An antibody Fv against a Tudor-knot domain

The target is a Tudor-knot domain-containing protein from Strongyloidea nematodes, and the sequence used may be only one domain of it.

Target sequence: MGAKKDMKKYEVNEKVLCKHGQYYYEAKIIEIAEEDGETVYIVHYQGWHKRYDERITASETAEMFLPFTEENVARCKVGLVTFVIM

Starting Fv: VH: EVQLVESGGDLVKPGGSLKLSCAASGFIPEPLTMSWVRQTPDKRLEWVATIILKDGETYYPDTVKGRFTISRDNAKNTLYLQMSSLKSEDTAMYYCTRGGKIPVGFTDSMYYWGQGTSVTVSS VL: NIMMTQSPSSLAVSAGEKVTMNCKSSQSLVESDDGVNYLAWYQQKPGQSPKLLIYWASTRASGVPDRFTGSGSGTDFTLTISSVQTEDLAVYYCHQDYDGEYLTFGGGTKLEIK

Predicted complex (target, then binder):
Amino acid sequence: MGAKKDMKKYEVNEKVLCKHGQYYYEAKIIEIAEEDGETVYIVHYQGWHKRYDERITASETAEMFLPFTEENVARCKVGLVTFVIM
Amino acid sequence: EVQLVESGGDLVKPGGSLKLSCAASGFIPEPLTMSWVRQTPDKRLEWVATIILKDGETYYPDTVKGRFTISRDNAKNTLYLQMSSLKSEDTAMYYCTRGGKIPVGFTDSMYYWGQGTSVTVSS
Amino acid sequence: NIMMTQSPSSLAVSAGEKVTMNCKSSQSLVESDDGVNYLAWYQQKPGQSPKLLIYWASTRASGVPDRFTGSGSGTDFTLTISSVQTEDLAVYYCHQDYDGEYLTFGGGTKLEIK
């Protein structure tokens, strides 16, 4: 206890920056499901075809999601880089 | 920098076959798709093939389905278009294209284009 | 299959004039999950390959001058050049990629500069 981060709960229609490959991209949570006792988020990437929608488990969100804030969006612009989360 | 270089265009007779290549160079983010687009002598653009890199699915318009095959050699970073049963209406400049990374995202729009390779189908 | 119709087929203007050209799709290009129109505009100058100008109907690609503006939604789209420059001599194509499985281009609008 105490060594693990508290996992944020996300809601349908909430925007996130979601990791795909080496980069984070603008995405939206379009559905929330329960699978094998764990919350699973279905994300849609902004401007990508539905075939690229992904299933992100609640435990994966610490790595896979960044808050959709002006600061984080600005860091992702112009093809900036996977940034290291401190 | 990203470069796409097409090759293999030639003069062929109707009913013939030809294989086009597109060599990619430079460091780029992983593309989602790669495509071939042709430009006919009247300057119209026509999409002719797409490959989805994630799963290898391929798509073609009816005009070329069954005659053209798009494929990719992952080890060589090279896209191919195998053309068979060529017709005079296949005469065109053939471009390879791919999507690209944009400031906050990725677009499947044809962001990168090669210079083209010319195919002429004539008796 | 989605058909794309462009108008006019050609036009000629003087440098500095405003130009508007249109593109119409036979089906809506909007994805409801993100609100994006899967419509792009390409510029092809004489002797060159096509170049992406506008994607998602209204977003300029990197390095594209502010005088190029994409607008419209659903089935009706417009490319506007607010003050045409001599280097804007080109054919302009609209393009739809709604589902990623069947892609189409408009027939093009040829822009000539006096």

The site spans strands bearing Tyr23, Tyr25, Glu26 and His44, a loop from Gln46 to His49, and helical segments bearing Lys50, Arg51, Tyr52, Val73, Cys76 and Lys77. Target residues carry no prefix, while antibody residues are marked H: or L: and numbered sequentially along each chain. Every structure and binding effect described here is computed, not measured. Each variant is built on and compared with the best design so far, the incumbent.

In H:V104I/L:E101T, the substitutions replace a CDR-H3 valine lying against Val73 and Lys77 and a CDR-L3 glutamate paired with Arg51. Computed binding is essentially unchanged, and the starting design stays. H:Ile104 adds contact with Cys76 and Glu26, including a backbone hydrogen bond to the latter, while L:Thr101 only grazes Arg51. A gain may offset a loss, or neither may matter much.

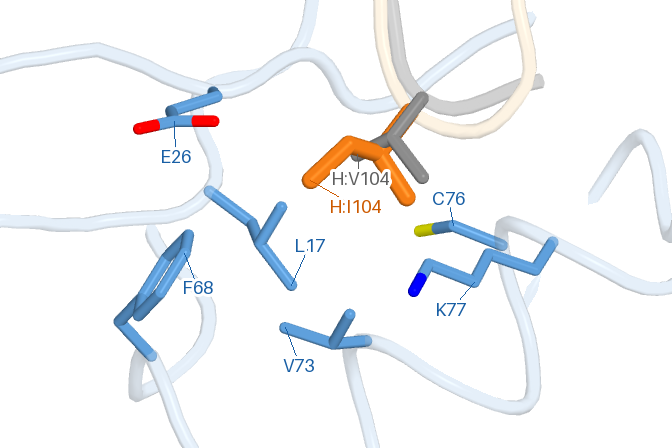
H:V104I near Glu26, Val73, Cys76 and Lys77, with the old side chain gray, the new one orange and target residues blue. Dashes in these pictures mark polar contacts in a single prediction; some don't hold up in repeat predictions, and the text doesn't count them.

H:P103I/L:Y38S changes a CDR-H3 proline resting on Lys77 and a CDR-L1 tyrosine that covers Gly47, Trp48 and His49, hydrogen-bonding to the backbone of the first two. The pair scores far below the incumbent. H:Ile103 still meets Lys77, but L:Ser38 makes no lasting contact, and the salt bridge from L:Asp33 to Lys50 disappears. Serine is probably too short to reach the loop, although the isoleucine may share the blame.

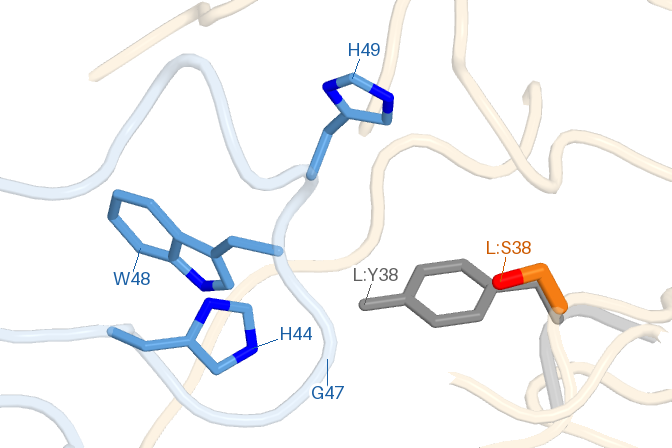
L:Y38S beside Gly47, Trp48 and His49.

H:G105Y/H:F106Y alters adjacent CDR-H3 residues: a glycine that just brushes Tyr25, and a phenylalanine set against Tyr25 and Trp48 with a backbone hydrogen bond to Trp48. The calculation favors this variant, which becomes the incumbent. H:Tyr106 keeps the phenylalanine's contacts, while H:Tyr105 lies along Glu26 and Gln46 and hydrogen-bonds to Glu26. Filling that polar surface is a plausible source of the gain, but neither substitution is tested alone.

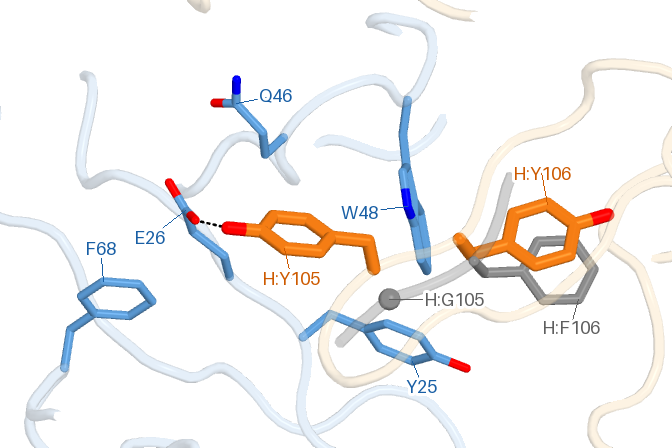
H:G105Y/H:F106Y with Tyr25, Glu26, Gln46 and Trp48.

L:V36I lengthens a CDR-L1 side chain that touches Gly47. The variant scores level with the incumbent and is not kept. Isoleucine leans on Gln46 instead, apparently trading one small contact for another.

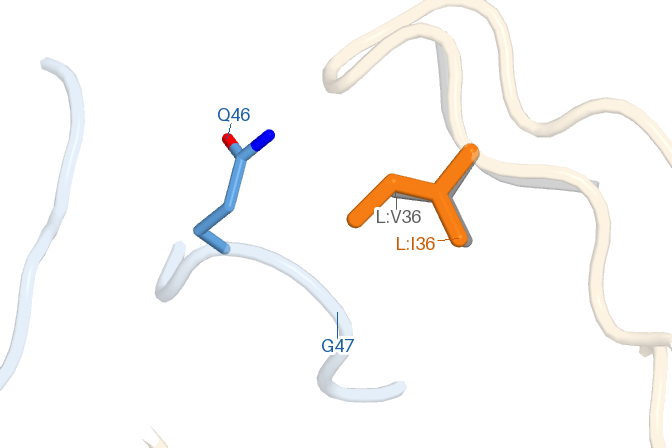
L:V36I next to Gln46 and Gly47.

H:I52P puts proline in place of a CDR-H2 isoleucine that rests on Arg51. No clear change in binding is predicted. The proline meets Tyr52, and H:Leu53 takes over the contacts with Trp48 and Tyr52 that H:Leu32 gives up. One leucine may be standing in for the other.

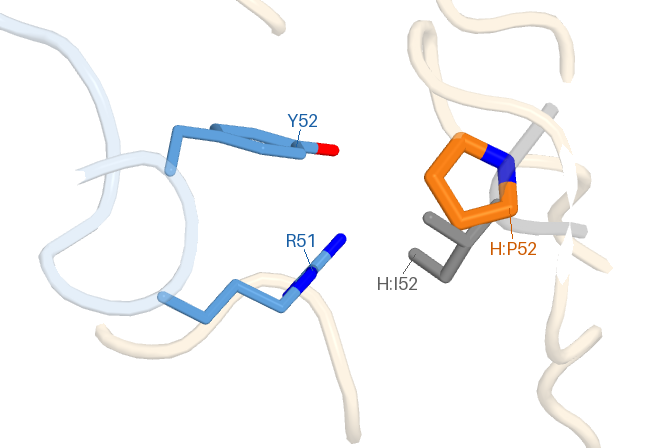
H:I52P with Arg51 and Tyr52.

In CDR-H1, H:I28M replaces an isoleucine that only skims Tyr23 and Phe83. The calculation shows no real preference. Methionine finds no steady partner, as might be expected at the rim of the interface.

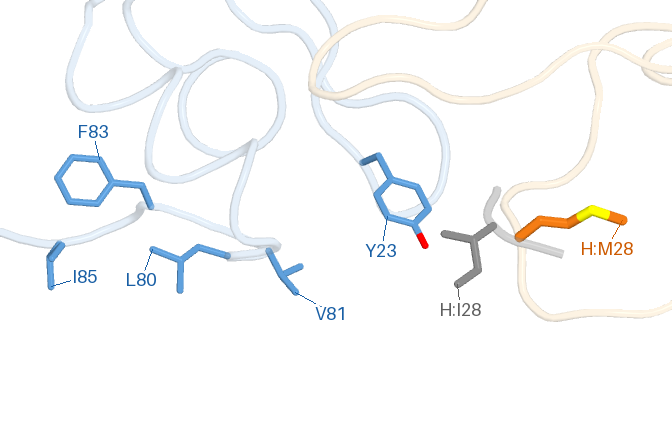
H:I28M near Tyr23 and Phe83.

H:Y106R exchanges the ring that lies against Tyr25 and Trp48 for a flexible cation. This is predicted to weaken binding. Arginine still reaches Trp48 but loses Tyr25 and the backbone hydrogen bond. Although aromatic clusters often welcome cations, this one seems better served by a ring that spans both residues.

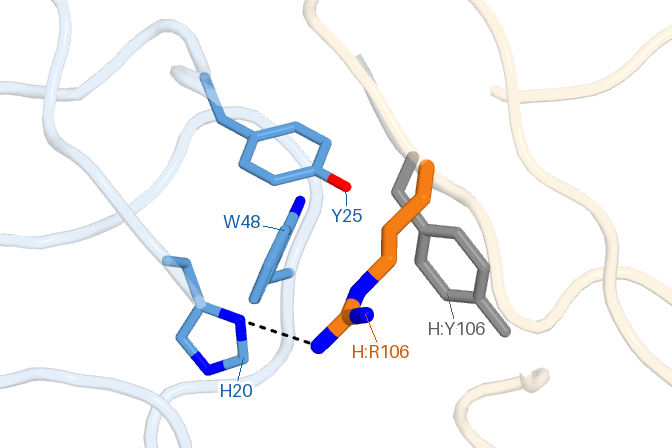
H:Y106R with His20, Tyr25 and Trp48.

L:E31P removes a CDR-L1 glutamate that lies against Lys50 and forms a salt bridge with it. Computed binding holds roughly steady. Proline makes no stable contact, and L:Asp33 also loses its bridge to Lys50, while L:Tyr98 gains a backbone hydrogen bond to His49. The ion pairs may be worth little, as is common where water competes for them.

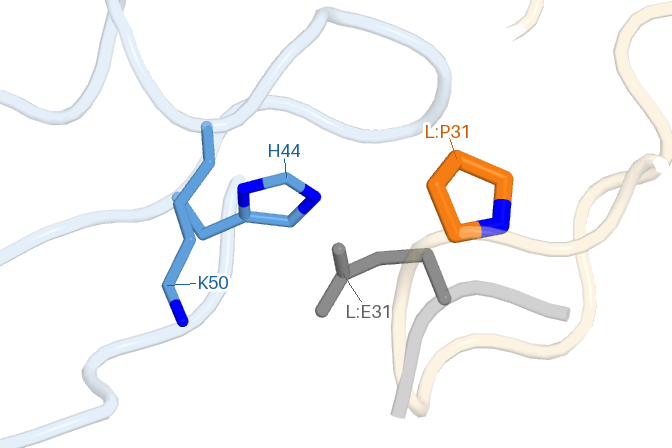
L:E31P near His44 and Lys50.

H:L32T shortens the CDR-H1 leucine that sits against Trp48 and Tyr52. The variant underperforms in silico. Threonine scarcely reaches Tyr52, and new contacts from neighboring H:Pro31 and H:Thr33 do not make up the difference. These rings probably need a larger nonpolar partner.

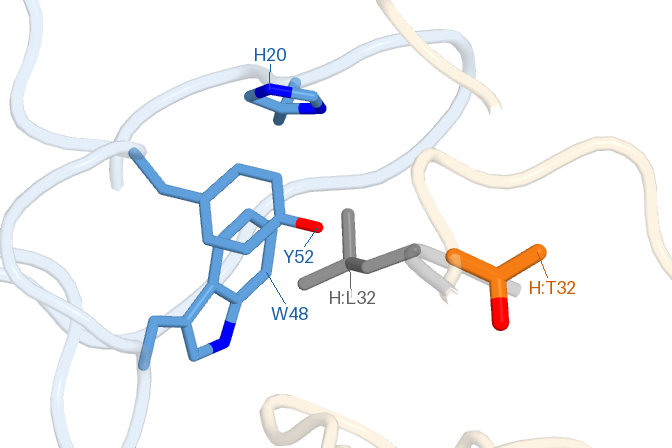
H:L32T with His20, Trp48 and Tyr52.

H:L32E/H:Y106M changes both the leucine on Trp48 and Tyr52 and the tyrosine on Tyr25 and Trp48. Computed binding goes down sharply. H:Glu32 retains only Tyr52, H:Met106 touches both its rings but lacks the backbone hydrogen bond, and H:Asp55 loses its salt bridge to Arg51. A carboxylate is likely a poor match for this aromatic surface, though its effect cannot be separated from that of the methionine.

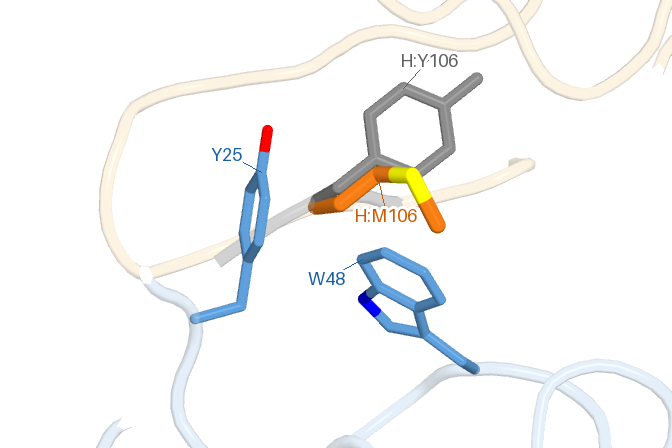
H:Y106M against Tyr25 and Trp48.

L:Y38W/L:G100K enlarges the tyrosine hydrogen-bonded to the Gly47 and Trp48 backbone, along with a CDR-L3 glycine whose own backbone bonds to His49. The calculation strongly disfavors the pair. L:Trp38 still covers the loop and L:Lys100 touches His49, but the hydrogen bonds at both positions are gone, as is the bridge from L:Glu31 to Lys50. Bulk apparently cannot replace well-placed polar contacts here, and either substitution could be responsible.

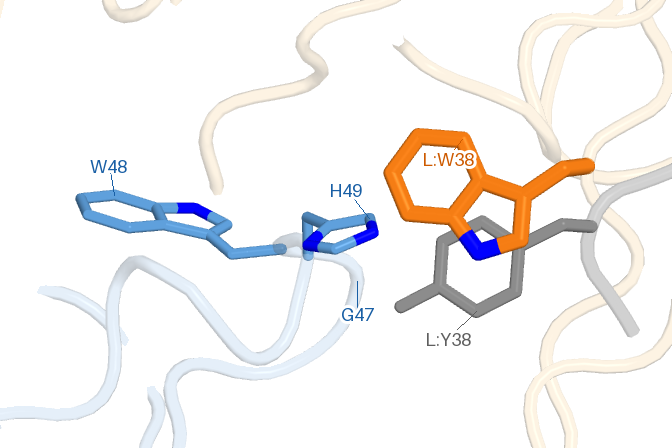
L:Y38W beside Gly47, Trp48 and His49.

H:I28V trims the isoleucine at the fringe of Tyr23 and Phe83. The result is on a par with the incumbent, which stays. Like methionine, valine has no persistent contact, again suggesting that little depends on this side chain.

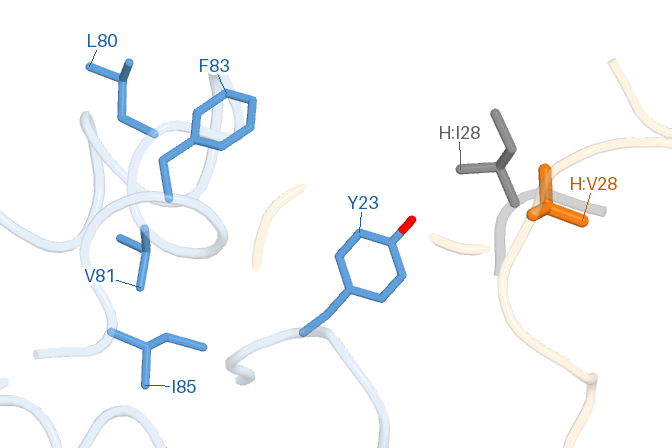
H:I28V near Tyr23 and Phe83.

H:P103G removes the CDR-H3 proline ring that rests on Lys77. The variant outperforms the incumbent in silico and replaces it. Glycine makes only glancing contact with Cys76 and Lys77, but backbone hydrogen bonds appear elsewhere, from H:Leu32 to Tyr52 and from L:Tyr98 to His49. A smaller, more flexible residue may let the surrounding loops settle better.

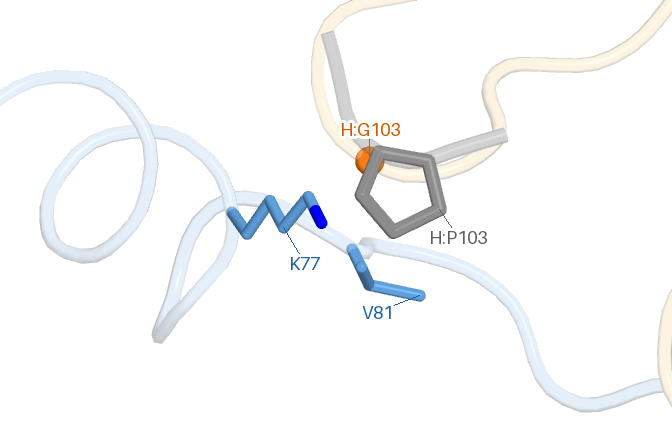
H:P103G near Lys77 and Val81.

L:V30L changes a CDR-L1 valine with no regular target contact. Predicted binding barely moves, and the substitution is dropped. Leucine does not engage the target either.

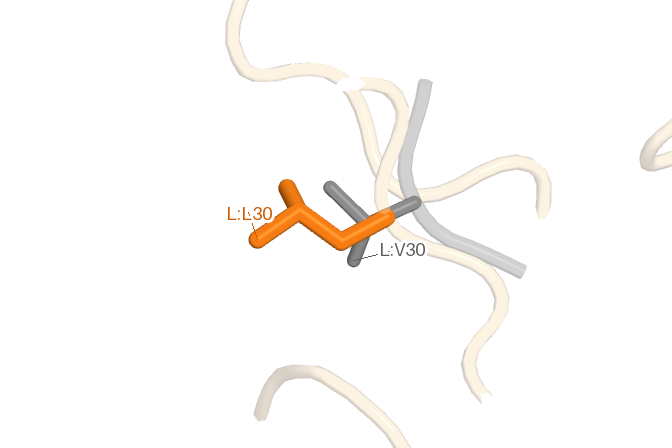
L:V30L, with no target residue close enough to draw.

L:D33N neutralizes a CDR-L1 aspartate that touches His44, makes a backbone hydrogen bond to Lys28 and pairs with Lys50, while lying near the like-charged Asp53. It scores neither above nor below the incumbent to any useful degree. Asparagine keeps the His44 and Lys28 contacts. Losing the attraction to Lys50 may be balanced by relief from repulsion with Asp53.

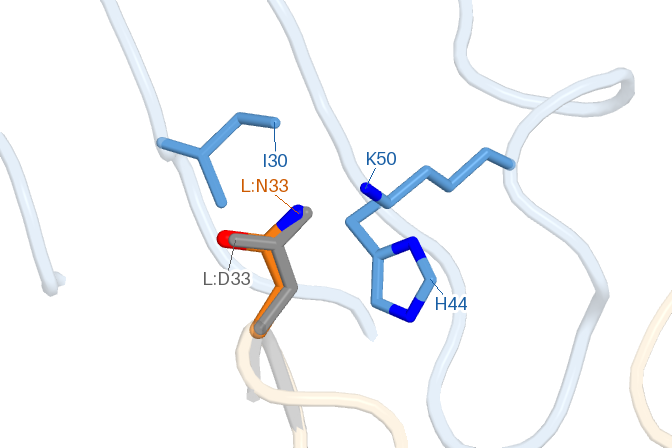
L:D33N with Ile30, His44 and Lys50.

H:T33S takes a methyl group from a CDR-H1 threonine in marginal contact with Tyr52. The calculation is indifferent. Serine is just as marginal, so the methyl probably contributes little.

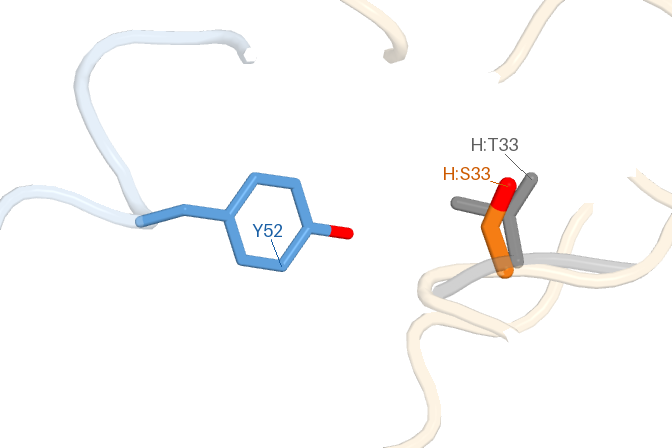
H:T33S next to Tyr52.

H:T107I makes a CDR-H3 residue with no steady target contact more hydrophobic. Computed binding goes up, and the variant becomes the incumbent. Isoleucine has no steady target contact either, so the contacts do not explain the gain. An effect on the shape or internal packing of the loop is possible.

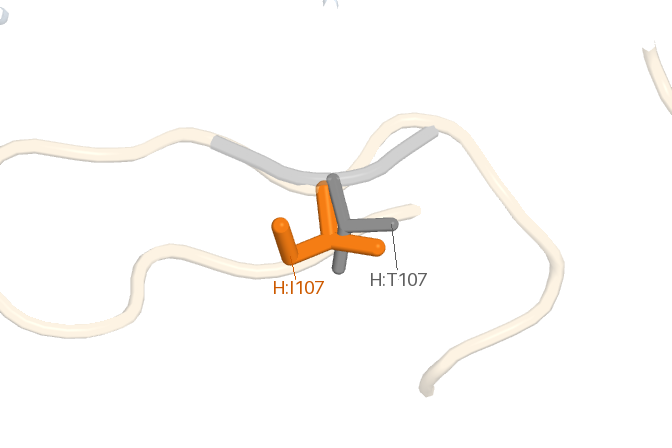
H:T107I, with no target residue within drawing range.

H:K101L/H:G103W replaces two CDR-H3 residues: a lysine that lies along Tyr23 and Tyr25 and hydrogen-bonds to the Lys77 backbone, and the glycine near Cys76 and Lys77. The pair is predicted to weaken binding greatly. H:Leu101 keeps both tyrosines and adds Leu80 but cannot make the hydrogen bond. H:Trp103 presses on Lys77, which H:Val104 no longer touches. Loss of the lysine's amino group, crowding by the tryptophan, or both could account for the drop.

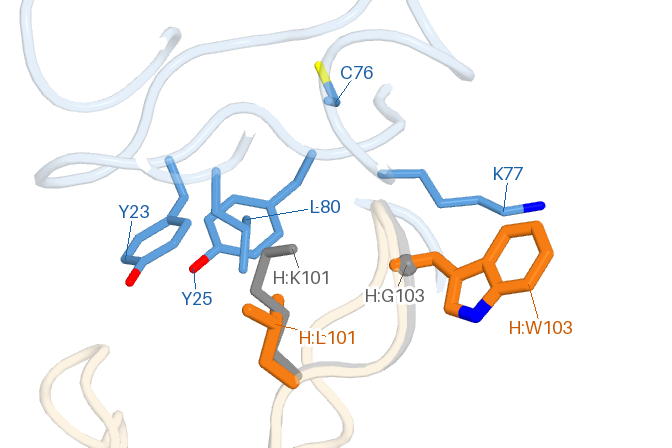
H:K101L/H:G103W with Tyr23, Tyr25, Cys76, Lys77 and Leu80.

The best design overall carries H:P103G/H:G105Y/H:F106Y/H:T107I, all in CDR-H3. It scores far above the starting Fv, and its interface is predicted with confidence.

Final Fv: VH: EVQLVESGGDLVKPGGSLKLSCAASGFIPEPLTMSWVRQTPDKRLEWVATIILKDGETYYPDTVKGRFTISRDNAKNTLYLQMSSLKSEDTAMYYCTRGGKIGVYYIDSMYYWGQGTSVTVSS VL: NIMMTQSPSSLAVSAGEKVTMNCKSSQSLVESDDGVNYLAWYQQKPGQSPKLLIYWASTRASGVPDRFTGSGSGTDFTLTISSVQTEDLAVYYCHQDYDGEYLTFGGGTKLEIK

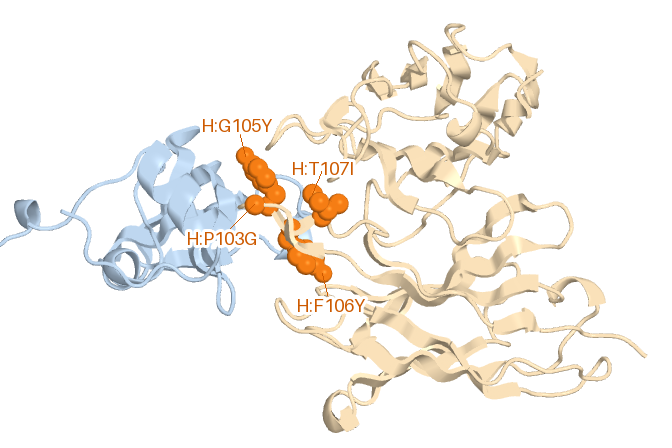
The final complex, with the target pale blue, the binder pale orange and the side chains that differ from the start as orange spheres.

The predictions favor a binder that covers the target's aromatic cluster, with an aromatic ring at H:106 against Tyr25 and Trp48 and a leucine at H:32 against Trp48 and Tyr52. Arginine at the former and threonine at the latter are each disfavored alone. Nearby, the favored CDR-H3 has tyrosine at H:105 to reach Glu26 and Gln46, a branched nonpolar residue at H:104 against Val73, Cys76 and Lys77, glycine at H:103, and isoleucine at H:107 for reasons that remain unclear.

The Gly47 to His49 loop appears to want hydrogen bonds, supplied by the side chain of L:Tyr38 and the backbone around L:Gly100. These residues and H:Lys101 are best retained, and bulk at H:103 is best avoided, although the evidence for these points comes from paired substitutions. The salt bridges to Lys50 look dispensable, and the changes tried at H:28, H:33, L:30 and L:36 offer no predicted advantage.